Side-chain replacements in a minibinder against a CHAT domain-containing protein

The target is a CHAT domain-containing protein, or a portion of it: MVYVLEMSTDADIRQTQLDAAWGNAVTRYSWAQVSQGGLNIPAGSTIIVVAHGNDTEIGNAAPGTVDINESVFLATVHACMAANAAPARVYLSTCGTGLAIFTARVRLAATHNQVWHGVQLLGHHDAVAGPVPPSTALAWTQIF

The starting binder is: SYKDEINRMIRQLEEIKEEIEELLRENPDDEELQSLYRFVRREIEYLREIRARGIPFNFHRRKQ

Predicted complex (target, then binder):
């Protein structure tokens, strides 16, 4: 089962499509639902996060409304999971190579908090026009 | 400027790399840290290549 978490209120993020290869077994949550938490997403789920981002934060294109650093990101995803659950994979779909810095910071924060052992965290290097690439796309793991 | 932004990103990744190196000195067999170390080193190399060749680079729309 795939869960899409919108970590932005921007219209272009809310309208972001997934490549058809992700299939139809997809549940999508708005930022209002994500920020409230308690979504009971089961352990071992695949998560796709859609947002704008740079090297330090994800959220809205303009700062001041949705501003999520790596620690808030972990806490936000954790609050969406079932009790004591971790996802299997997290695909962070934002644009630009600043994403590599943000994902490294997320991994370090997970290491410091001793959580997410064995969780795959994936980003893509270049800005992608169009839908979220399928899980098999080389952009997810080899844009370096 | 374009190169100034790439330089800033490289500096941030180098700081992250140093932090990983310290953690690995304490836990040298940590495979997840080793994987992250390789990822960060590859990203630094990529950005250095982009800077050297002047390849177009699409920075995030989200400003600092």
């Amino acid at each position: 089962m795939v869960y899409v978490l919108e970590m932005s209120t921007d219209a272009d993020i809310r309208q972001t499509q997934l490549d058809a290869a992700w299939g139809n077994a997809v549940t999508r949550y708005s930022w209002a639902q994500v920020s409230q938490g308690g979504l009971n997403i089961p352990a071992g789920s695949t998560i796709i996060v859609v947002a704008h981002g740079n090297d330090t934060e994800i959220g809205n294109a303009a700062p001041g409304t949705v501003d999520i650093n790596e620690s808030v990101f972990l806490a936000t995803v954790h609050a969406c999971m079932a009790a004591n659950a971790a996802p299997a994979r997290v695909y962070l779909s934002t644009c630009g190579t600043g994403l590599a810095i943000f994902t490294a910071r997320v991994r370090l924060a997970a290491t410091h908090n001793q959580v997410w052992h064995g969780v795959q965290l994936l980003g893509h290097h270049d800005a992608v026009a169009g839908p979220v690439p399928p899980s098999t796309a080389l952009a997810w793991t080899q844009i370096f | 400027s374009y190169k100034d932004e790439i330089n800033r990103m490289i500096r941030q990744l180098e700081e992250i790399k140093e932090e990983i190196e310290e953690l690995l000195r304490e836990n040298p067999d940590d495979e997840e840290l080793q994987s992250l170390y390789r990822f960060v080193r590859r990203e630094i190399e990529y950005l250095r290549e982009i800077r050297a060749r002047g390849i177009p680079f699409n920075f995030h729309r989200r400003k600092q």

Every structure here is predicted, and every verdict on binding is computed from those structures rather than measured.

Trial 1. Does E43I, in the binder's second helix, weaken binding? Result: Yes, it is predicted to weaken it greatly, so the starting design remains the incumbent. The glutamate rests against target A100 and hydrogen bonds to target H125, whereas the isoleucine version cannot be placed reliably on the target. Isoleucine is shorter and has no polar tip, so losing that bond is a plausible cause.

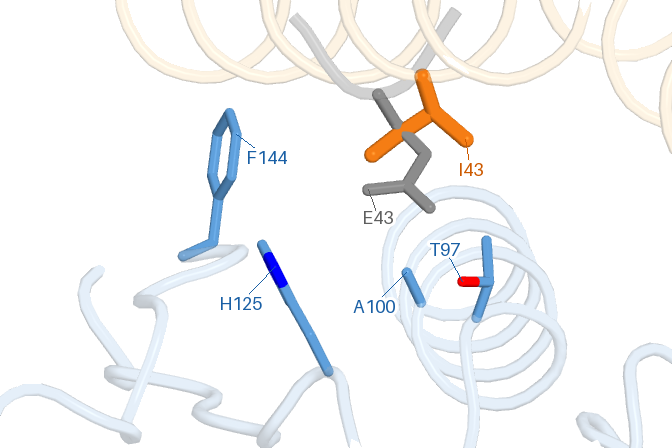
E43I, with the old side chain in gray, the new one in orange, and target T97, A100, H125 and F144 in blue. Here and below, any dashes link polar atoms that lie close in one sampled model; the text counts only contacts that most of the models share.

Trial 2. How does Y46L, a turn further along that helix, compare with the incumbent? Result: It is predicted to underperform, and is set aside. Tyrosine leans on target H125, while leucine keeps no lasting contact, probably because it lacks the reach. Binder F39 gains a contact with target T141, but that does not make up the difference.

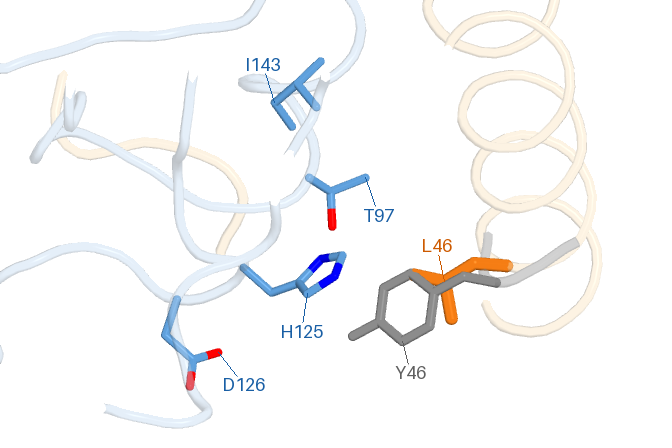
Y46L, shown with target T97, H125, D126 and I143.

Trial 3. If I20W were made in the first helix, would binding suffer? Result: Yes, predicted binding suffers badly. Isoleucine only grazes target L108, and with tryptophan no convincing complex emerges. So faint a contact does not explain the loss, though the large ring may crowd the interface or the binder's own helices.

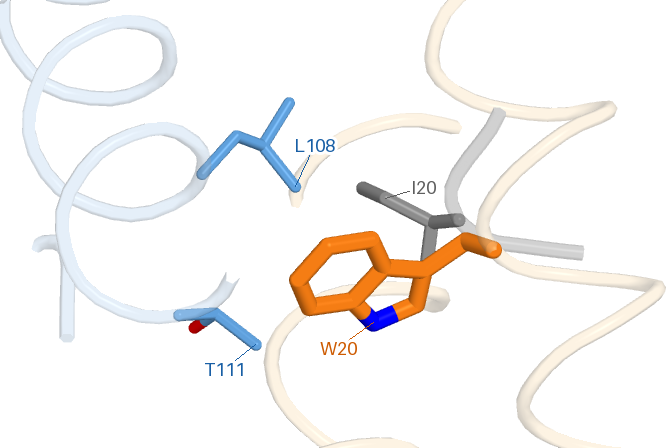
I20W, shown with target L108 and T111.

Trial 4. Is the version with L36D, in the second helix, a better binder than the incumbent? Result: No, it is predicted to be far poorer. Leucine nestles against target A104, R107 and L108, but aspartate leaves the binder without a dependable position. Even with an arginine nearby, this patch seems to call for hydrophobic packing, and burying a charge is costly.

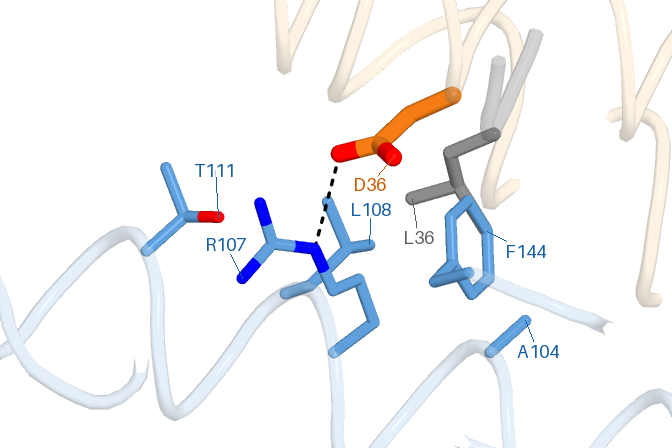
L36D, shown with target A104, R107, L108, T111 and F144.

Trial 5. Would the binder bind better or worse after F57I, in its tail loop? Result: Neither, it is expected to bind similarly, and the incumbent stays. Both side chains lie against target T97, so that contact needs no aromatic ring. Binder R62 loses its contact with target N54 and its hydrogen bond to the backbone of target V66, at no evident cost.

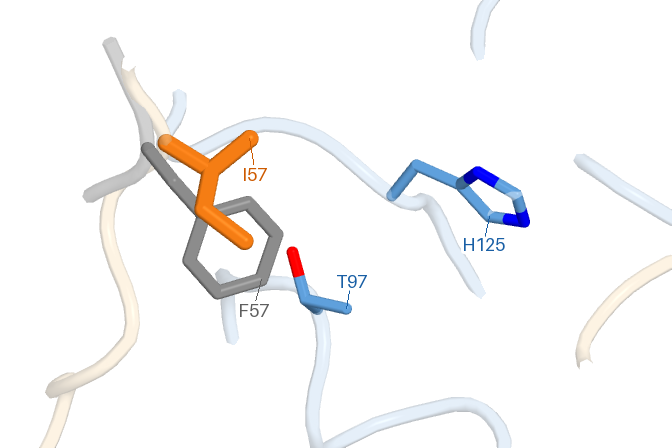
F57I, shown with target T97 and H125.

Trial 6. Assume E43V is introduced in the second helix. Is binding predicted to drop? Result: Yes, it is predicted to drop steeply. Glutamate touches target A100 and hydrogen bonds to target H125, while valine yields no trustworthy arrangement of the two chains. Like isoleucine, valine cannot supply that bond, and its branching close to the backbone suits a helix poorly. Either feature could contribute.

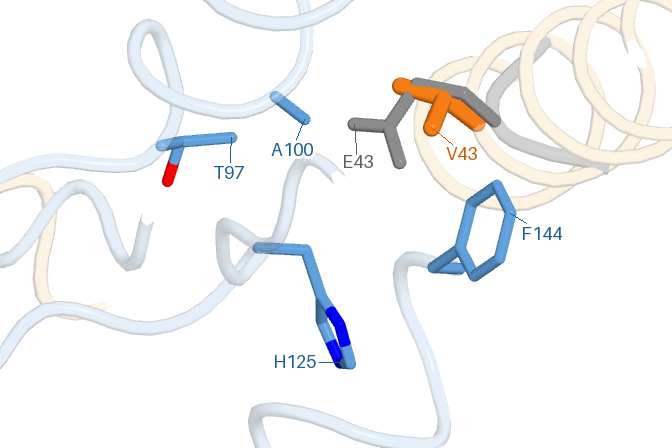
E43V, shown with target T97, A100, H125 and F144.

Trial 7. Does K63E, near the end of the tail, weaken binding? Result: No, predicted binding looks unaffected, and the replacement is not kept. Lysine only brushes target A61 and P63, and glutamate forms a hydrogen bond with A61, backbone to backbone. That bond uses no side-chain atoms, and the level outcome suggests that charge matters little here.

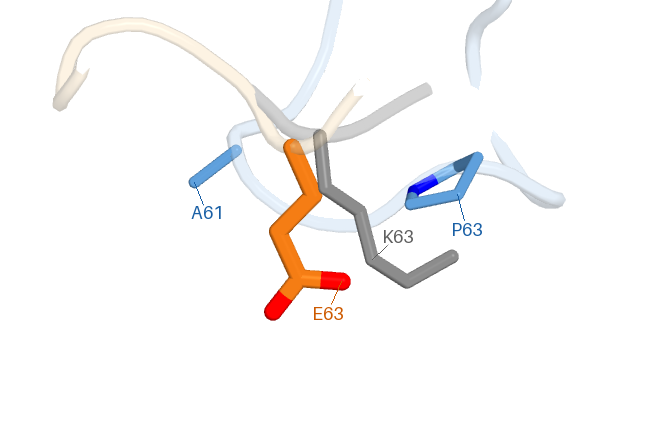
K63E, shown with target A61 and P63.

Trial 8. How does Q12W, in the first helix, fare against the incumbent? Result: It is predicted to underperform by a wide margin. Glutamine hydrogen bonds to target D55 and R105 and sits against target I101. With tryptophan, the binder's placement becomes uncertain. An amide can both donate and accept hydrogen bonds, which probably suits these oppositely charged neighbours better than a bulky ring does.

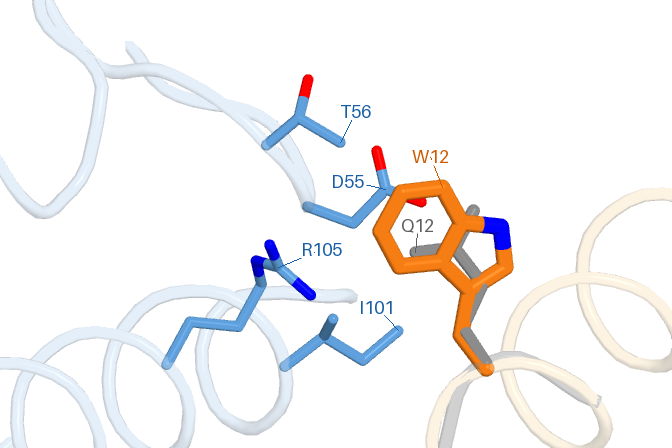
Q12W, shown with target D55, T56, I101 and R105.

Trial 9. If R62K were made in the tail, would binding suffer? Result: No, predicted binding improves, and this design becomes the incumbent. Arginine contacts target G53 and N54, forms salt bridges with target E57 and D67, and hydrogen bonds to the target backbone at N60 and V66. Lysine gives up the E57 salt bridge but keeps the rest, adding packing against target H52, I58, G59, N60 and A61. Its own backbone also bonds to target N54 and to the backbone of target G53. The slimmer side chain seems to settle more snugly into this loop while still offering a positive charge.

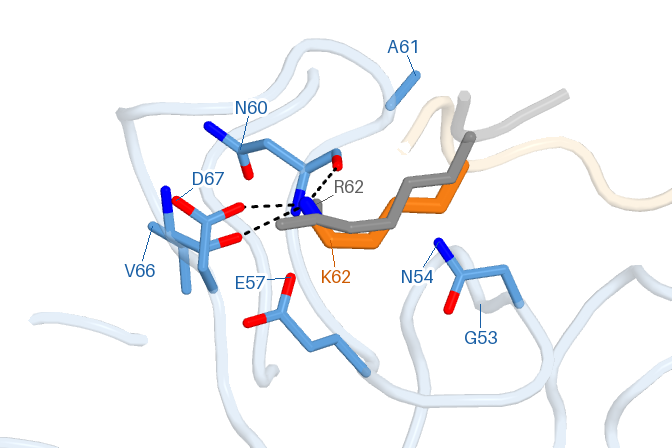
R62K, shown with target G53, N54, E57, N60, A61, V66 and D67.

Trial 10. Does E43T, in the second helix, make a better binder than the new incumbent? Result: No, it makes a much poorer one in the prediction. Glutamate lies against target A100 and H125 and hydrogen bonds to the histidine, whereas threonine scarcely reaches A100. Polarity alone is apparently not enough. All three replacements tried so far are short and branched near the backbone, which points to a need for glutamate's reach, and perhaps its charge or its ease in a helix.

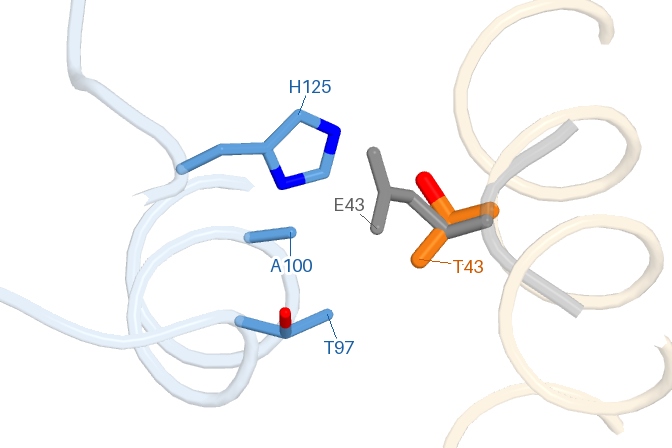
E43T, shown with target T97, A100 and H125.

Trial 11. Would binding be better or worse after Y46R, in the second helix? Result: Neither, it is predicted to be similar, so tyrosine stays. Arginine rests on target H125 as tyrosine does. Recall that leucine loses this contact and fares worse: the position seems to need a side chain long enough to meet the histidine, aromatic or not.

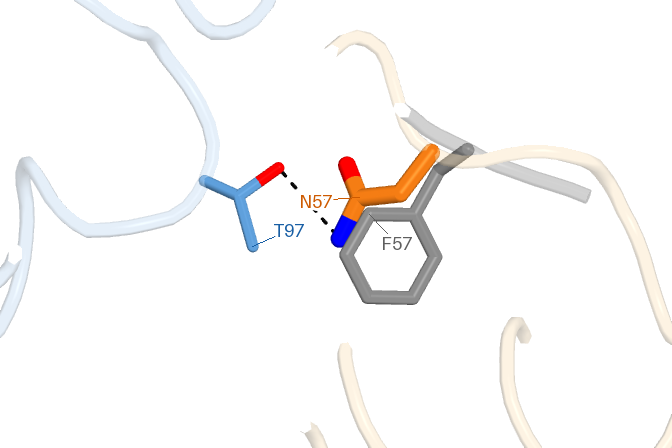
Y46R, shown with target H125 and D126.

Trial 12. Suppose F57N is introduced in the tail. Should we expect binding to drop? Result: No, it is predicted to stay level, and the incumbent stands. Asparagine does not maintain phenylalanine's contact with target T97, but binder F59 now lies against that threonine. The nearby ring may be compensating, as a flexible loop can allow.

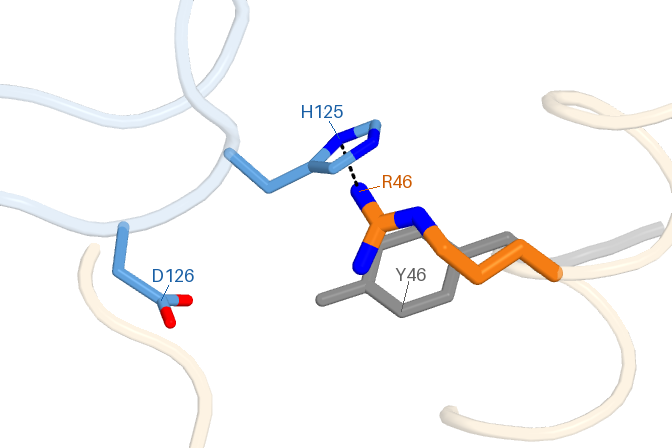
F57N, shown with target T97.

Trial 13. Does F39L, in the second helix, weaken binding? Result: Yes, it is predicted to. Phenylalanine spans target A100, T141 and I143, while leucine merely skims target Q142. Binder I16 also loses its contact with target A104. Both side chains are hydrophobic, so it is probably the breadth of the ring that lets it bridge the target's helix and strand.

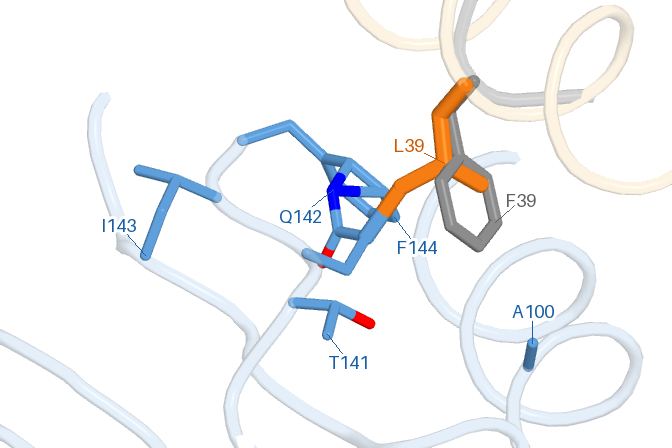
F39L, shown with target A100, T141, Q142, I143 and F144.

Trial 14. How does L33P, early in the second helix, compare with the incumbent? Result: It is predicted to roughly match it, and is not adopted. Both residues make only glancing contact with target T111. Binder E19 gains packing against target L108, while binder I16 parts from target A104 and binder E32 loses its salt bridge with target R107. Proline is often tolerated in a helix's first turn, which may be why it does no evident harm.

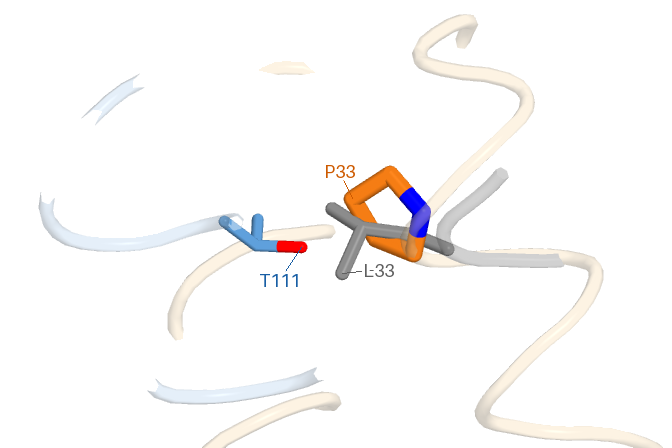
L33P, shown with target T111.

Trial 15. If F59K were made in the tail, would binding suffer? Result: No, it is expected to hold steady, leaving the incumbent in place. Phenylalanine has no persistent contact with the target, and lysine only just reaches target G96. With so little interaction either way, even exchanging a ring for a charge appears to matter little.

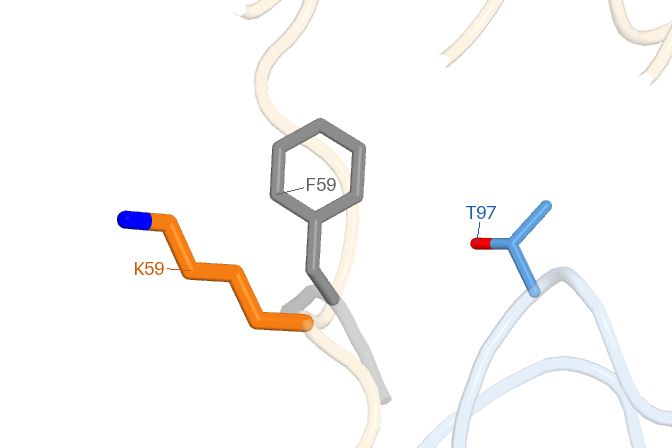
F59K, shown with target T97.

Trial 16. Is the version with S35G, in the second helix, a better binder than the incumbent? Result: No, the two are predicted to be on par, and serine stays. Serine sits against target F144, a contact that glycine does not sustain, while binder E19 picks up target L108. Either the serine contributes little or the new contact offsets its loss.

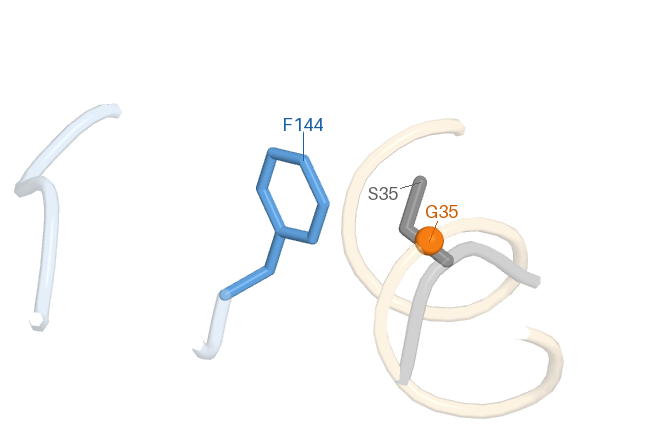
S35G, shown with target F144.

Trial 17. Would the binder do better or worse after N58P, in the tail? Result: Neither, modelled binding is similar, and the incumbent is unchanged. Proline packs against target A127, which asparagine hardly meets. Binder H60 also gains contact with A127, binder E19 meets target L108, and the backbone of binder K62 hydrogen bonds to target H52. The contacts do not explain why these additions bring no clear gain.

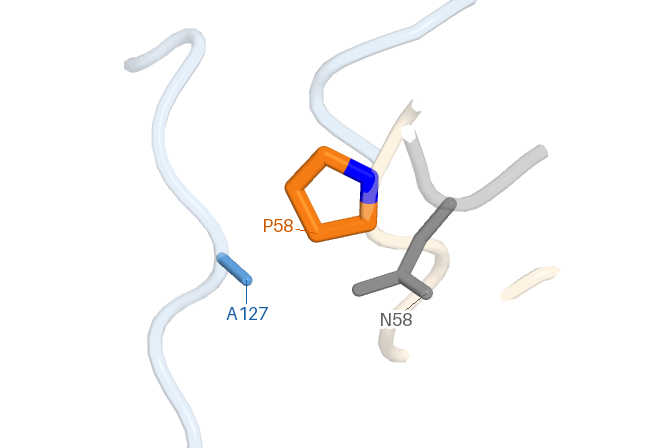
N58P, shown with target A127.

Trial 18. Assume I16Q is introduced in the first helix. Is binding predicted to drop? Result: No, it is predicted to rise sharply, and the replacement joins R62K in a new incumbent. Isoleucine lies against target A104 and L108. Glutamine keeps A104, trades L108 for target I101, and hydrogen bonds to the I101 backbone. Binder L13 gains target A100 and binder E19 gains target L108, while binder L36 loses L108 and binder E32 exchanges its salt bridge with target R107 for packing. The new hydrogen bond plausibly anchors the helix, though these accompanying shifts may also contribute.

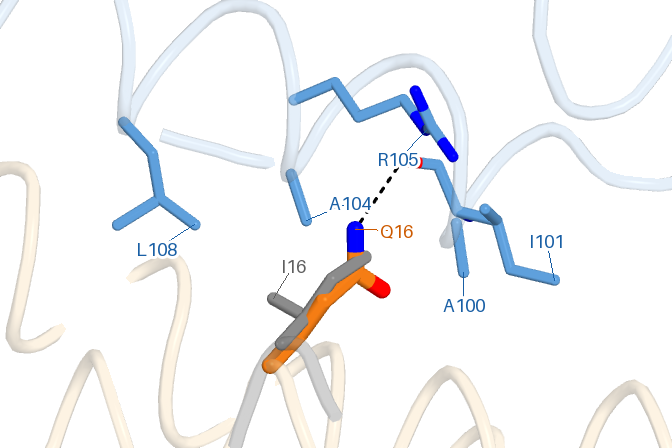
I16Q, shown with target A100, I101, A104, R105 and L108.

Trial 19. Does L36W, in the second helix, weaken binding? Result: Yes, the predicted loss is severe, and leucine stays. In the incumbent, leucine fits among target A104, R107 and F144, and its backbone hydrogen bonds to that of target I143. The tryptophan version finds no credible way to sit on the target. Taken with L36D, this suggests a hydrophobic site with limited room.

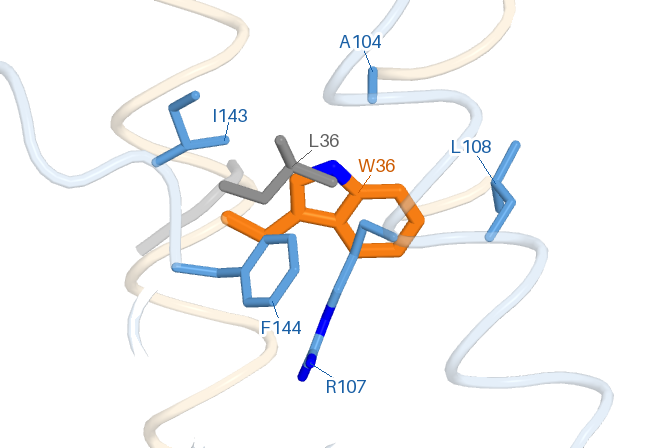
L36W, shown with target A104, R107, L108, I143 and F144.

The best design overall carries R62K and I16Q. Its interface is modelled with confidence, and it is predicted to bind far better than the starting design.

Its sequence is: SYKDEINRMIRQLEEQKEEIEELLRENPDDEELQSLYRFVRREIEYLREIRARGIPFNFHRKKQ

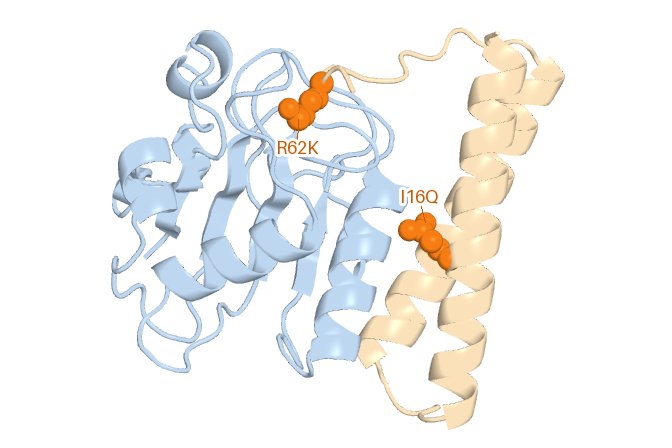
The whole final complex, with the target in pale blue, the binder in pale orange, and the side chains from I16Q and R62K as orange spheres.

So what does this target want from a binder? Along the binder's first helix, the predictions favor glutamine at 12 and 16, both lying against target I101, with Q16 bonding to its backbone. Along the second helix, they favor a medium-sized hydrophobic leucine at 36 against target A104, R107 and F144, and an aromatic ring at 39 across target A100, T141 and I143. Target H125 is best served by a hydrogen bond from binder E43 and by a long side chain, tyrosine or arginine, at binder position 46. In the tail, lysine is favored over arginine at 62, where it pairs with target D67 and bonds to the surrounding loop's backbone.

The predictions are indifferent to the single replacements tried at binder positions 33, 35, 57, 58, 59 and 63. They argue against leucine at 39 or 46, and most strongly against tryptophan at 12, 20 or 36, aspartate at 36, and short, branched side chains at 43.